# Designing a minibinder against a nonstructural protein

The target was a nonstructural protein, or possibly one domain of it.

Target sequence: MTPPTATQLAEEVKRLAAEYPDKQAACQYFESDTGEPCCIVGHALAKFGYTYADAAKRQWNTGVDVGELFHKGVIALGDGESYDLLDGLREVQSAQDDGLPWGEAVKALSE

Starting binder sequence: LFEEFLKSLSRDDLLRMIRFRYNDYRRLNPGASEEEVRRYVAKAARQYIEYEEYYFLRRKRRQQQ

Co-folded model of the target and the binder:
Amino acid sequence: MTPPTATQLAEEVKRLAAEYPDKQAACQYFESDTGEPCCIVGHALAKFGYTYADAAKRQWNTGVDVGELFHKGVIALGDGESYDLLDGLREVQSAQDDGLPWGEAVKALSE
Amino acid sequence: LFEEFLKSLSRDDLLRMIRFRYNDYRRLNPGASEEEVRRYVAKAARQYIEYEEYYFLRRKRRQQQ
């Protein structure tokens, strides 16, 4: 499995937020009881083929932010991609964890 | 202020990340040569430090606002 780039992940996050702007999810990447993606980043990772089993086996389903996903090799930084994009994704995740709906949380990627 | 960043960097966290990336790559790529694994881990370590420095500097800018 080739990890998604930060750009690919950000594009899917934007798509999800546009489709479900009122959704709120202060949760882990995947629900452990169902295996379904839960938070917005978890849904985006699922688009690129990650599963609960992957997250559990590689120890990133809980207690790991986007920056740690990058450090663990779950997300890649492609040629010419800026660390600003990783930081923006971390801010989306932080806003979601603070209770903001996806349509508001995604605004962290706008700047 | 690179010295200030170095003081903020945890050597234990860096080593833990290196070991994690090594074990994870070997598990996913059992046929990988030692040279391939070494290059992968070196790249991961470089990116870890680069991103941590970027994040450190970005927080400093935000604290000034």

All structures and binding effects described here were predicted by computation, and none was measured in a laboratory.

## The binder helices around target His71

The thing to know about the first variant, Y48S with Y51E and R58L, is that it was predicted to weaken the interaction. All three positions lay on binder helix 3. Tyr48 had rested against target His71, while Tyr51 had nestled among target Gly67, Phe70, His71, Tyr83 and Leu86 and hydrogen-bonded to Arg90. Binder Arg58 had formed salt bridges with target Asp87 and Glu91. Stripped of these rings and this positive charge, the variant could not be placed reliably on the target, and the starting design remained the running best.

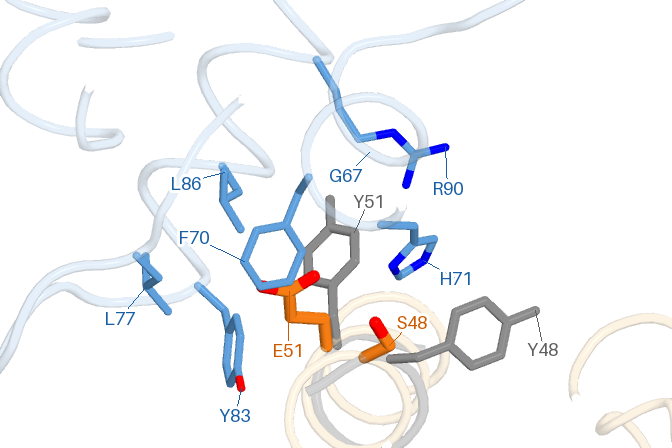
Y51E and Y48S are overlaid on the earlier pose near target Phe70, His71 and Tyr83, with old side chains gray, new ones orange and target residues blue. In every panel, a dashed line is a polar contact in that particular model; the discussion ignores those that don't recur across predictions.

For binding to the target, D24Q with E52L was predicted to be detrimental. Binder Asp24, on helix 2, had paired with target Arg58, and binder Glu52 had hydrogen-bonded to target His71. Glutamine lacks the charge for a salt bridge, and a leucine side chain cannot hydrogen-bond, so either loss may have mattered. No dependable pose emerged, and the pair was dropped.

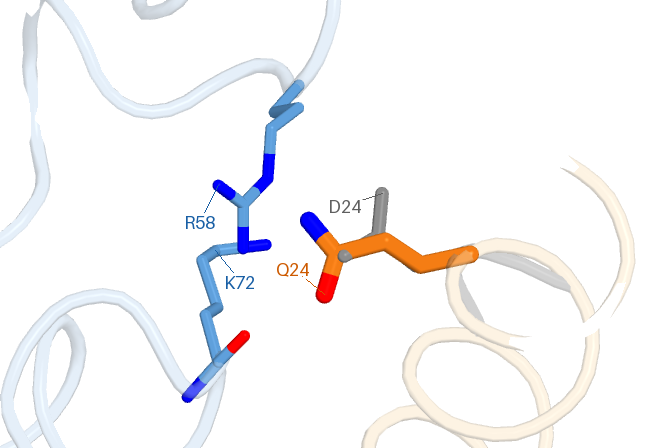
D24Q is overlaid on the earlier pose beside target Arg58 and Lys72.

The computed outcome of Y48S, R58Y and R62Y was a less stable complex. Binder Arg58 and Arg62 had offered positive charge to the acidic patch at target Asp87 and Glu91, which tyrosines cannot do. Serine also removed a binder ring from target His71. With the binding geometry uncertain, no single cause could be assigned, and the running best stood.

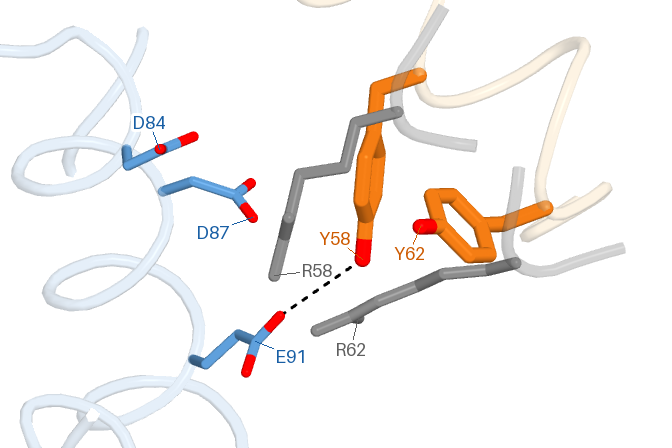
R58Y and R62Y are shown with target Asp84, Asp87 and Glu91.

The main point about R21T, Y48Q and Y51N is that together they weakened the modelled interaction. Binder Arg21 had reached from helix 2 to hydrogen-bond with the backbone of target His71 and lie against Lys72. Threonine was probably too short to do the same, and the two amides gave up aromatic surface. The variant had no convincing placement and was set aside.

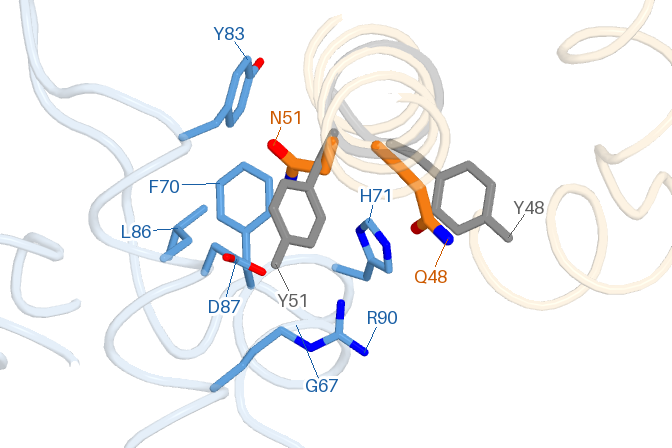
Y51N and Y48Q are overlaid on the earlier pose near target Phe70, His71 and Tyr83.

## Helix 3 facing target Phe70, Tyr83 and Arg90

For predicted binding, Y55A was about neutral. Binder Tyr55 had leaned on target Arg90, whereas alanine made no lasting contact. The ring therefore seemed to contribute little overall, a reminder that a residue can touch the target without being needed. The mutation was not kept.

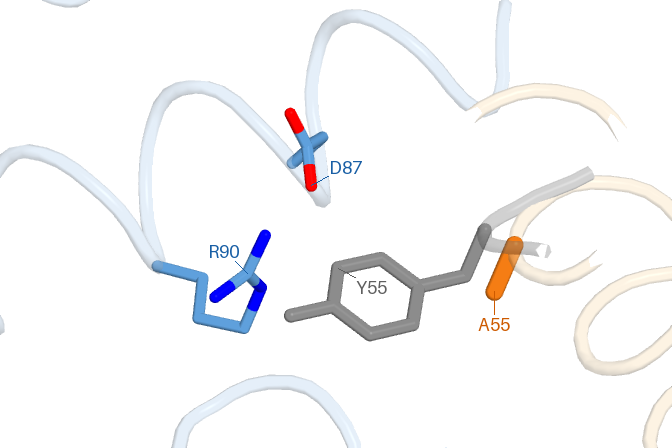
Y55A is shown with target Asp87 and Arg90.

The outcome of Y51N alone was a predicted destabilization of the complex. Asparagine can hydrogen-bond, but it has no ring to replace the one that had spanned target Phe70, His71 and Tyr83. This single change left the binder without a trustworthy pose, suggesting that position 51 was an anchor. The starting design stayed in place.

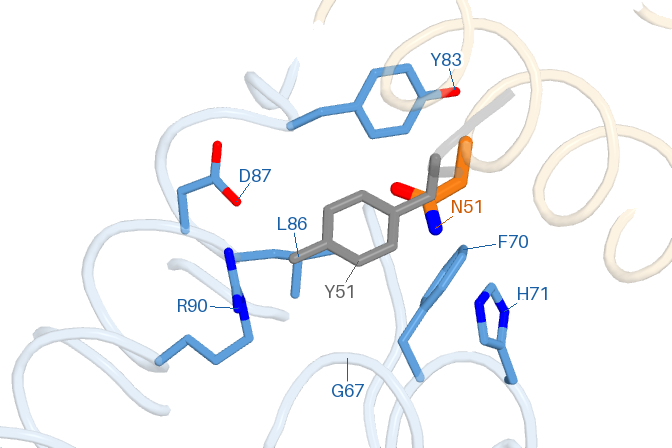
Y51N is shown among target Gly67, Phe70, His71, Tyr83 and Leu86.

The thing to know about F20Y with Y51H is that it greatly strengthened the predicted interaction. Binder Tyr20 preserved the packing against target Arg58 and Lys72, and its added hydroxyl allowed a hydrogen bond to the backbone of target Arg58. Binder His51 kept the old tyrosine's packing partners but hydrogen-bonded to target His71 instead of Arg90.

Nearby, binder Tyr55 gained packing and a hydrogen bond with target Asp87, while binder Gln47 and Glu50 let go of target Phe70 and Tyr83. Each mutation retained a ring and found a new polar partner, a plausible source of the gain, though their shares could not be separated here. This variant became the running best.

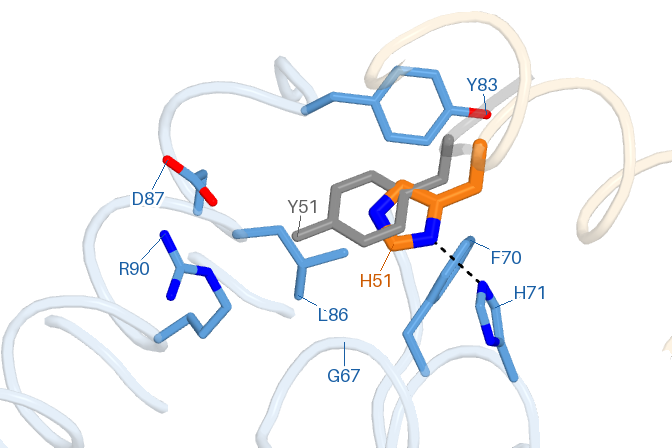
Y51H is shown among target Phe70, His71, Tyr83 and Arg90.

## The central site and its charged flanks

For binding, R27Q with H51W was computed to be strongly detrimental. Binder Arg27 had touched target Lys57 while sitting near the like charge of target Arg58; glutamine removed that charge but only grazed Lys57. Binder Trp51 extended its packing to target Asp87, and binder Gln47 and Glu50 regained their contacts, yet the hydrogen bond from position 51 to target His71 disappeared. Broader contact apparently did not make up for the losses, and neither mutation was kept.

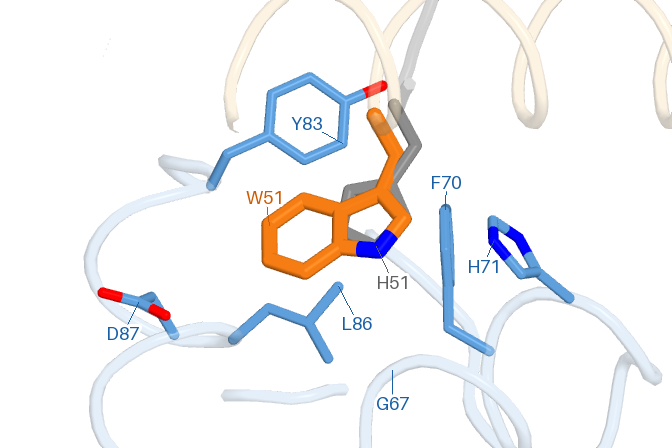
H51W is shown with target Phe70, His71, Tyr83 and Asp87.

The predicted outcome of Y20R, R27D and Y55L was a far less stable complex. No reliable pose was found. The mutations removed binder Tyr20 from target Arg58 and Lys72, binder Arg27 from target Lys57, and binder Tyr55 from target Asp87. An arginine at position 20 would face two positive residues, making repulsion a reasonable but unproven explanation. The running best was unchanged.

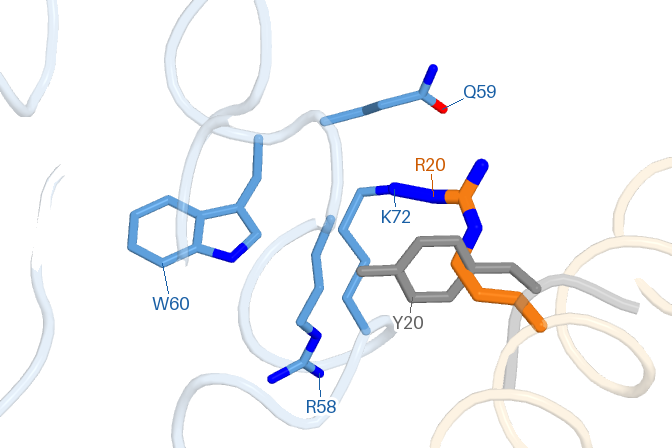
Y20R is shown with target Arg58, Gln59, Trp60 and Lys72.

What matters about Y55L alone is that it strengthened the modelled interaction. Binder Tyr55 had packed against and hydrogen-bonded to target Asp87, while leucine had no persistent partner, so the contacts did not explain the gain. The result did suggest that the preceding variant had suffered from its helix 2 mutations. Leu55 joined the running best.

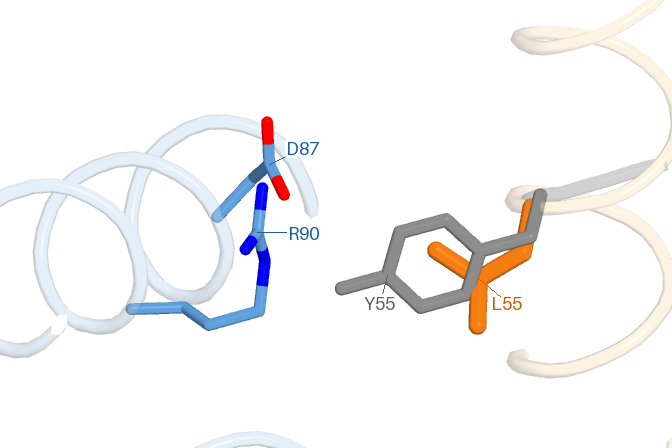
Y55L is shown with target Asp87 and Arg90.

For binding to the target, H51W with E52G was predicted to be harmful. Tryptophan spread onto target Leu86, Asp87 and Arg90 but again lacked the hydrogen bond to His71. Glycine removed binder Glu52's faint touch on target His71 and may have loosened the helix. Other helix 3 residues gained packing, while binder Met17, Tyr20 and Asp24 lost some against target Lys72 or Arg58. The pair was discarded.

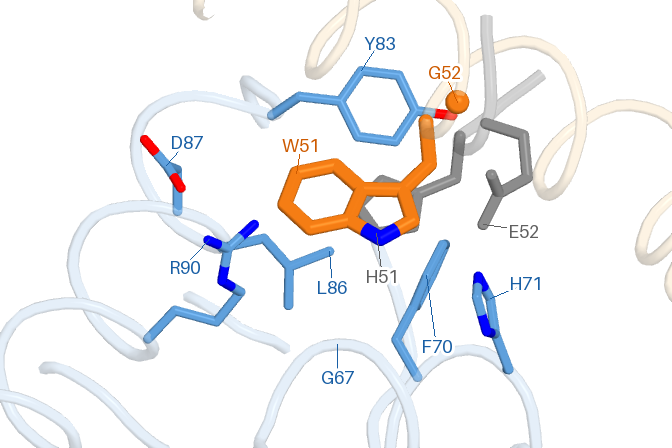
H51W and E52G are shown with target His71, Leu86, Asp87 and Arg90.

The computed outcome of R58K was a complex of about the same stability. Binder Lys58, like the arginine before it, formed a salt bridge with target Asp87 and sat near the positive target Arg90. Either basic side chain seemed adequate, and the running best kept arginine.

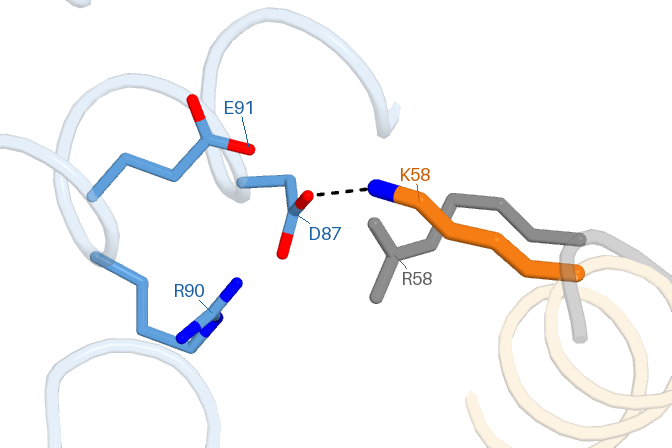
R58K is shown with target Asp87, Arg90 and Glu91.

The thing to know about the reversion H51Y is that it weakened the predicted interaction. Tyrosine added packing on target Leu86 but gave up histidine's hydrogen bond to target His71. Binder Glu52 picked up a bond to that residue, while binder Met17 lost contact with target His71 and Lys72. This isolated an advantage for His51, which was retained. Taken with the asparagine and tryptophan variants, it suggested that the site preferred a compact ring able to bond to target His71.

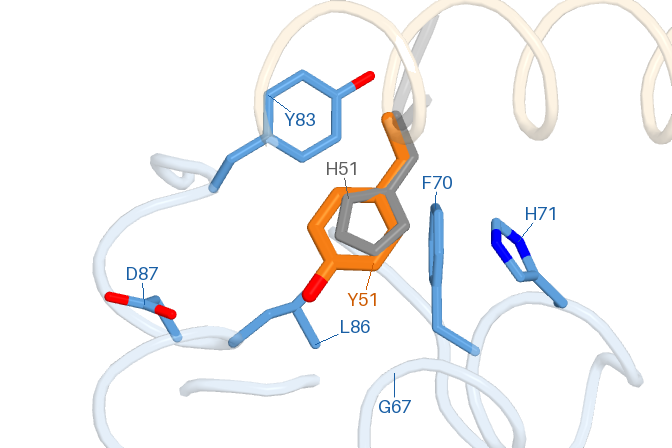
H51Y is shown among target Phe70, His71, Tyr83 and Leu86.

## The basic and acidic edges of the site

For modelled binding, R21N with R27W and L28Y was strongly detrimental. Binder Asn21 kept the hydrogen bond to the backbone of target His71 but lost arginine's packing along Lys72. Binder Trp27 still touched target Lys57, and Tyr28 lay against target Arg58, which leucine had hardly reached. Shortening residue 21 or adding bulky rings may have been costly, but the contacts did not clearly account for so large a drop. None was carried forward.

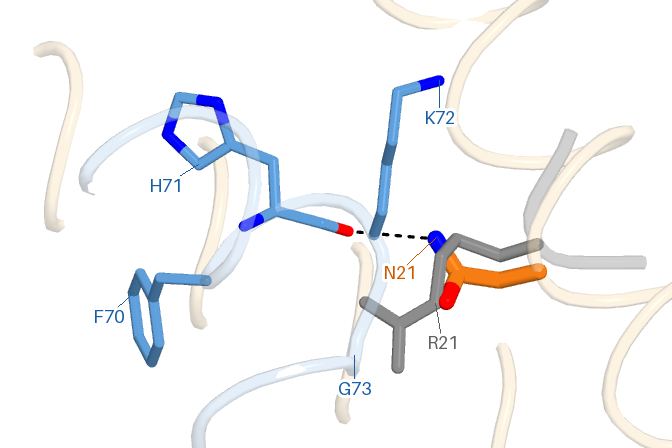
R21N is shown with target Phe70, His71, Lys72 and Gly73.

The predicted outcome of R62N was a less stable complex. In the running best, binder Arg62 only brushed target Asp87, and asparagine made no sustained contact; binder Arg27 also slipped off target Lys57. Longer-range attraction to the acidic patch may have made Arg62 more useful than it looked, and it was retained.

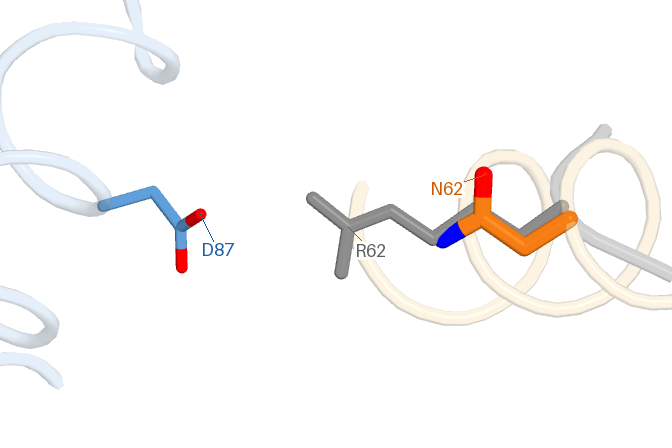
R62N is shown with target Asp87.

The point to note about I18L, Q47E and Y54H is that together they strengthened the computed interaction. Binder position 18 had no regular target contact before or after, while Glu47 settled against target Phe70, which glutamine had only skimmed. Binder His54 kept tyrosine's packing on target Tyr83, added packing on Asp87, and hydrogen-bonded to Asp87 instead of Asp84. Binder Glu50 also met target Tyr83, and binder Arg58 gained a salt bridge to target Glu91. Helix 3 seemed better seated, though no single mutation could take the credit. All three entered the running best.

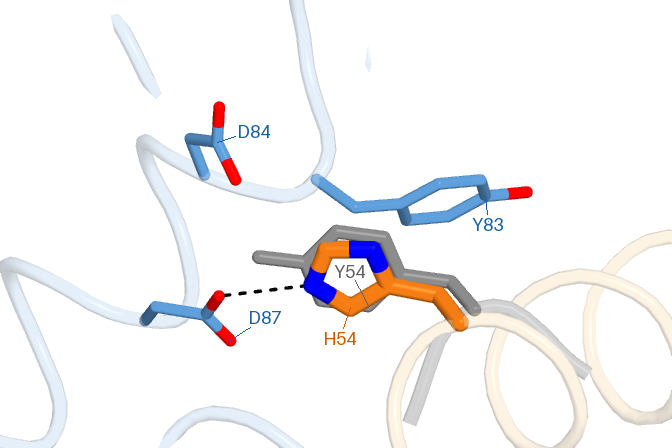
Y54H is shown with target Tyr83, Asp84 and Asp87.

For binding to the target, S10D with L28D and R58K was predicted to be beneficial. Binder position 10, in a loop, and position 28, on helix 2, made no stable target contact in either form. Binder Lys58 bridged target Asp84 and Asp87, whereas arginine had paired with Asp87 and Glu91 close to the like charge of Arg90. Binder Met17 gained packing on target Glu68, and binder His54 on target Asp84. Since R58K alone had been neutral earlier, the gain may have depended on its new surroundings or on the added aspartates. All three were kept.

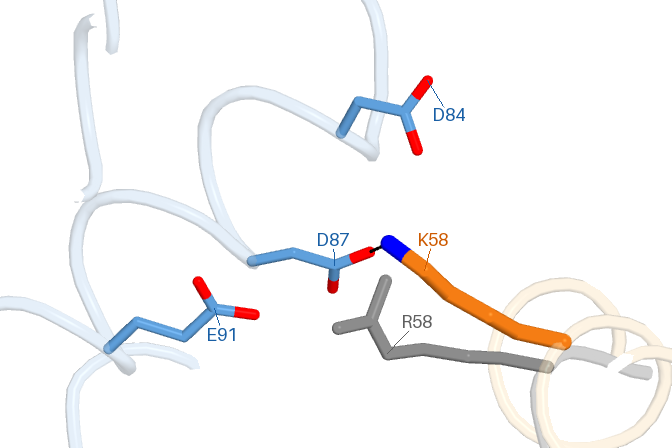
R58K is shown with target Asp84, Asp87 and Glu91.

## The interface as a whole

That last variant was the overall best, predicted to bind far better than the starting design. It carried S10D, I18L, F20Y, L28D, Q47E, Y51H, Y54H, Y55L and R58K.

Final binder sequence: LFEEFLKSLDRDDLLRMLRYRYNDYRRDNPGASEEEVRRYVAKAAREYIEHEEHLFLKRKRRQQQ

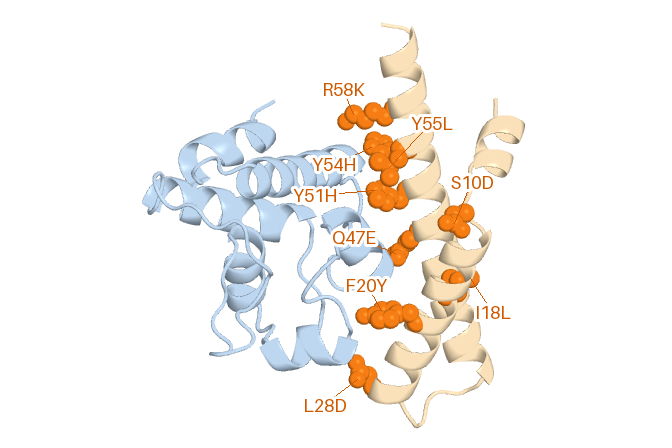
The final complex is shown with the target pale blue, the binder pale orange and the side chains changed from the start as orange spheres.

The predictions favored histidine at binder position 51, packed among target Gly67, Phe70, His71 and Tyr83 and hydrogen-bonded to His71. Binder Met17, Tyr48 and Glu52 surrounded that same target histidine. On helix 2, the favored design met target Arg58 and Lys72 with a hydroxyl-bearing ring at 20, a long arginine at 21 and an acid at 24. On helix 3, it set Glu47 and Glu50 against target Phe70 and Tyr83, and offered the acidic patch a histidine at 54 and positive charge at 58 and 62. Position 55 did better with leucine than tyrosine, without needing a target contact.

The predictions argued most directly against asparagine or tyrosine in place of binder His51, and asparagine in place of binder Arg62. Less certainly, because they came only in combinations, the changes to avoid included tryptophan at 51, positive charge at 20, a short side chain at 21, loss of the ring at 48 and loss of charge at 24 or 58.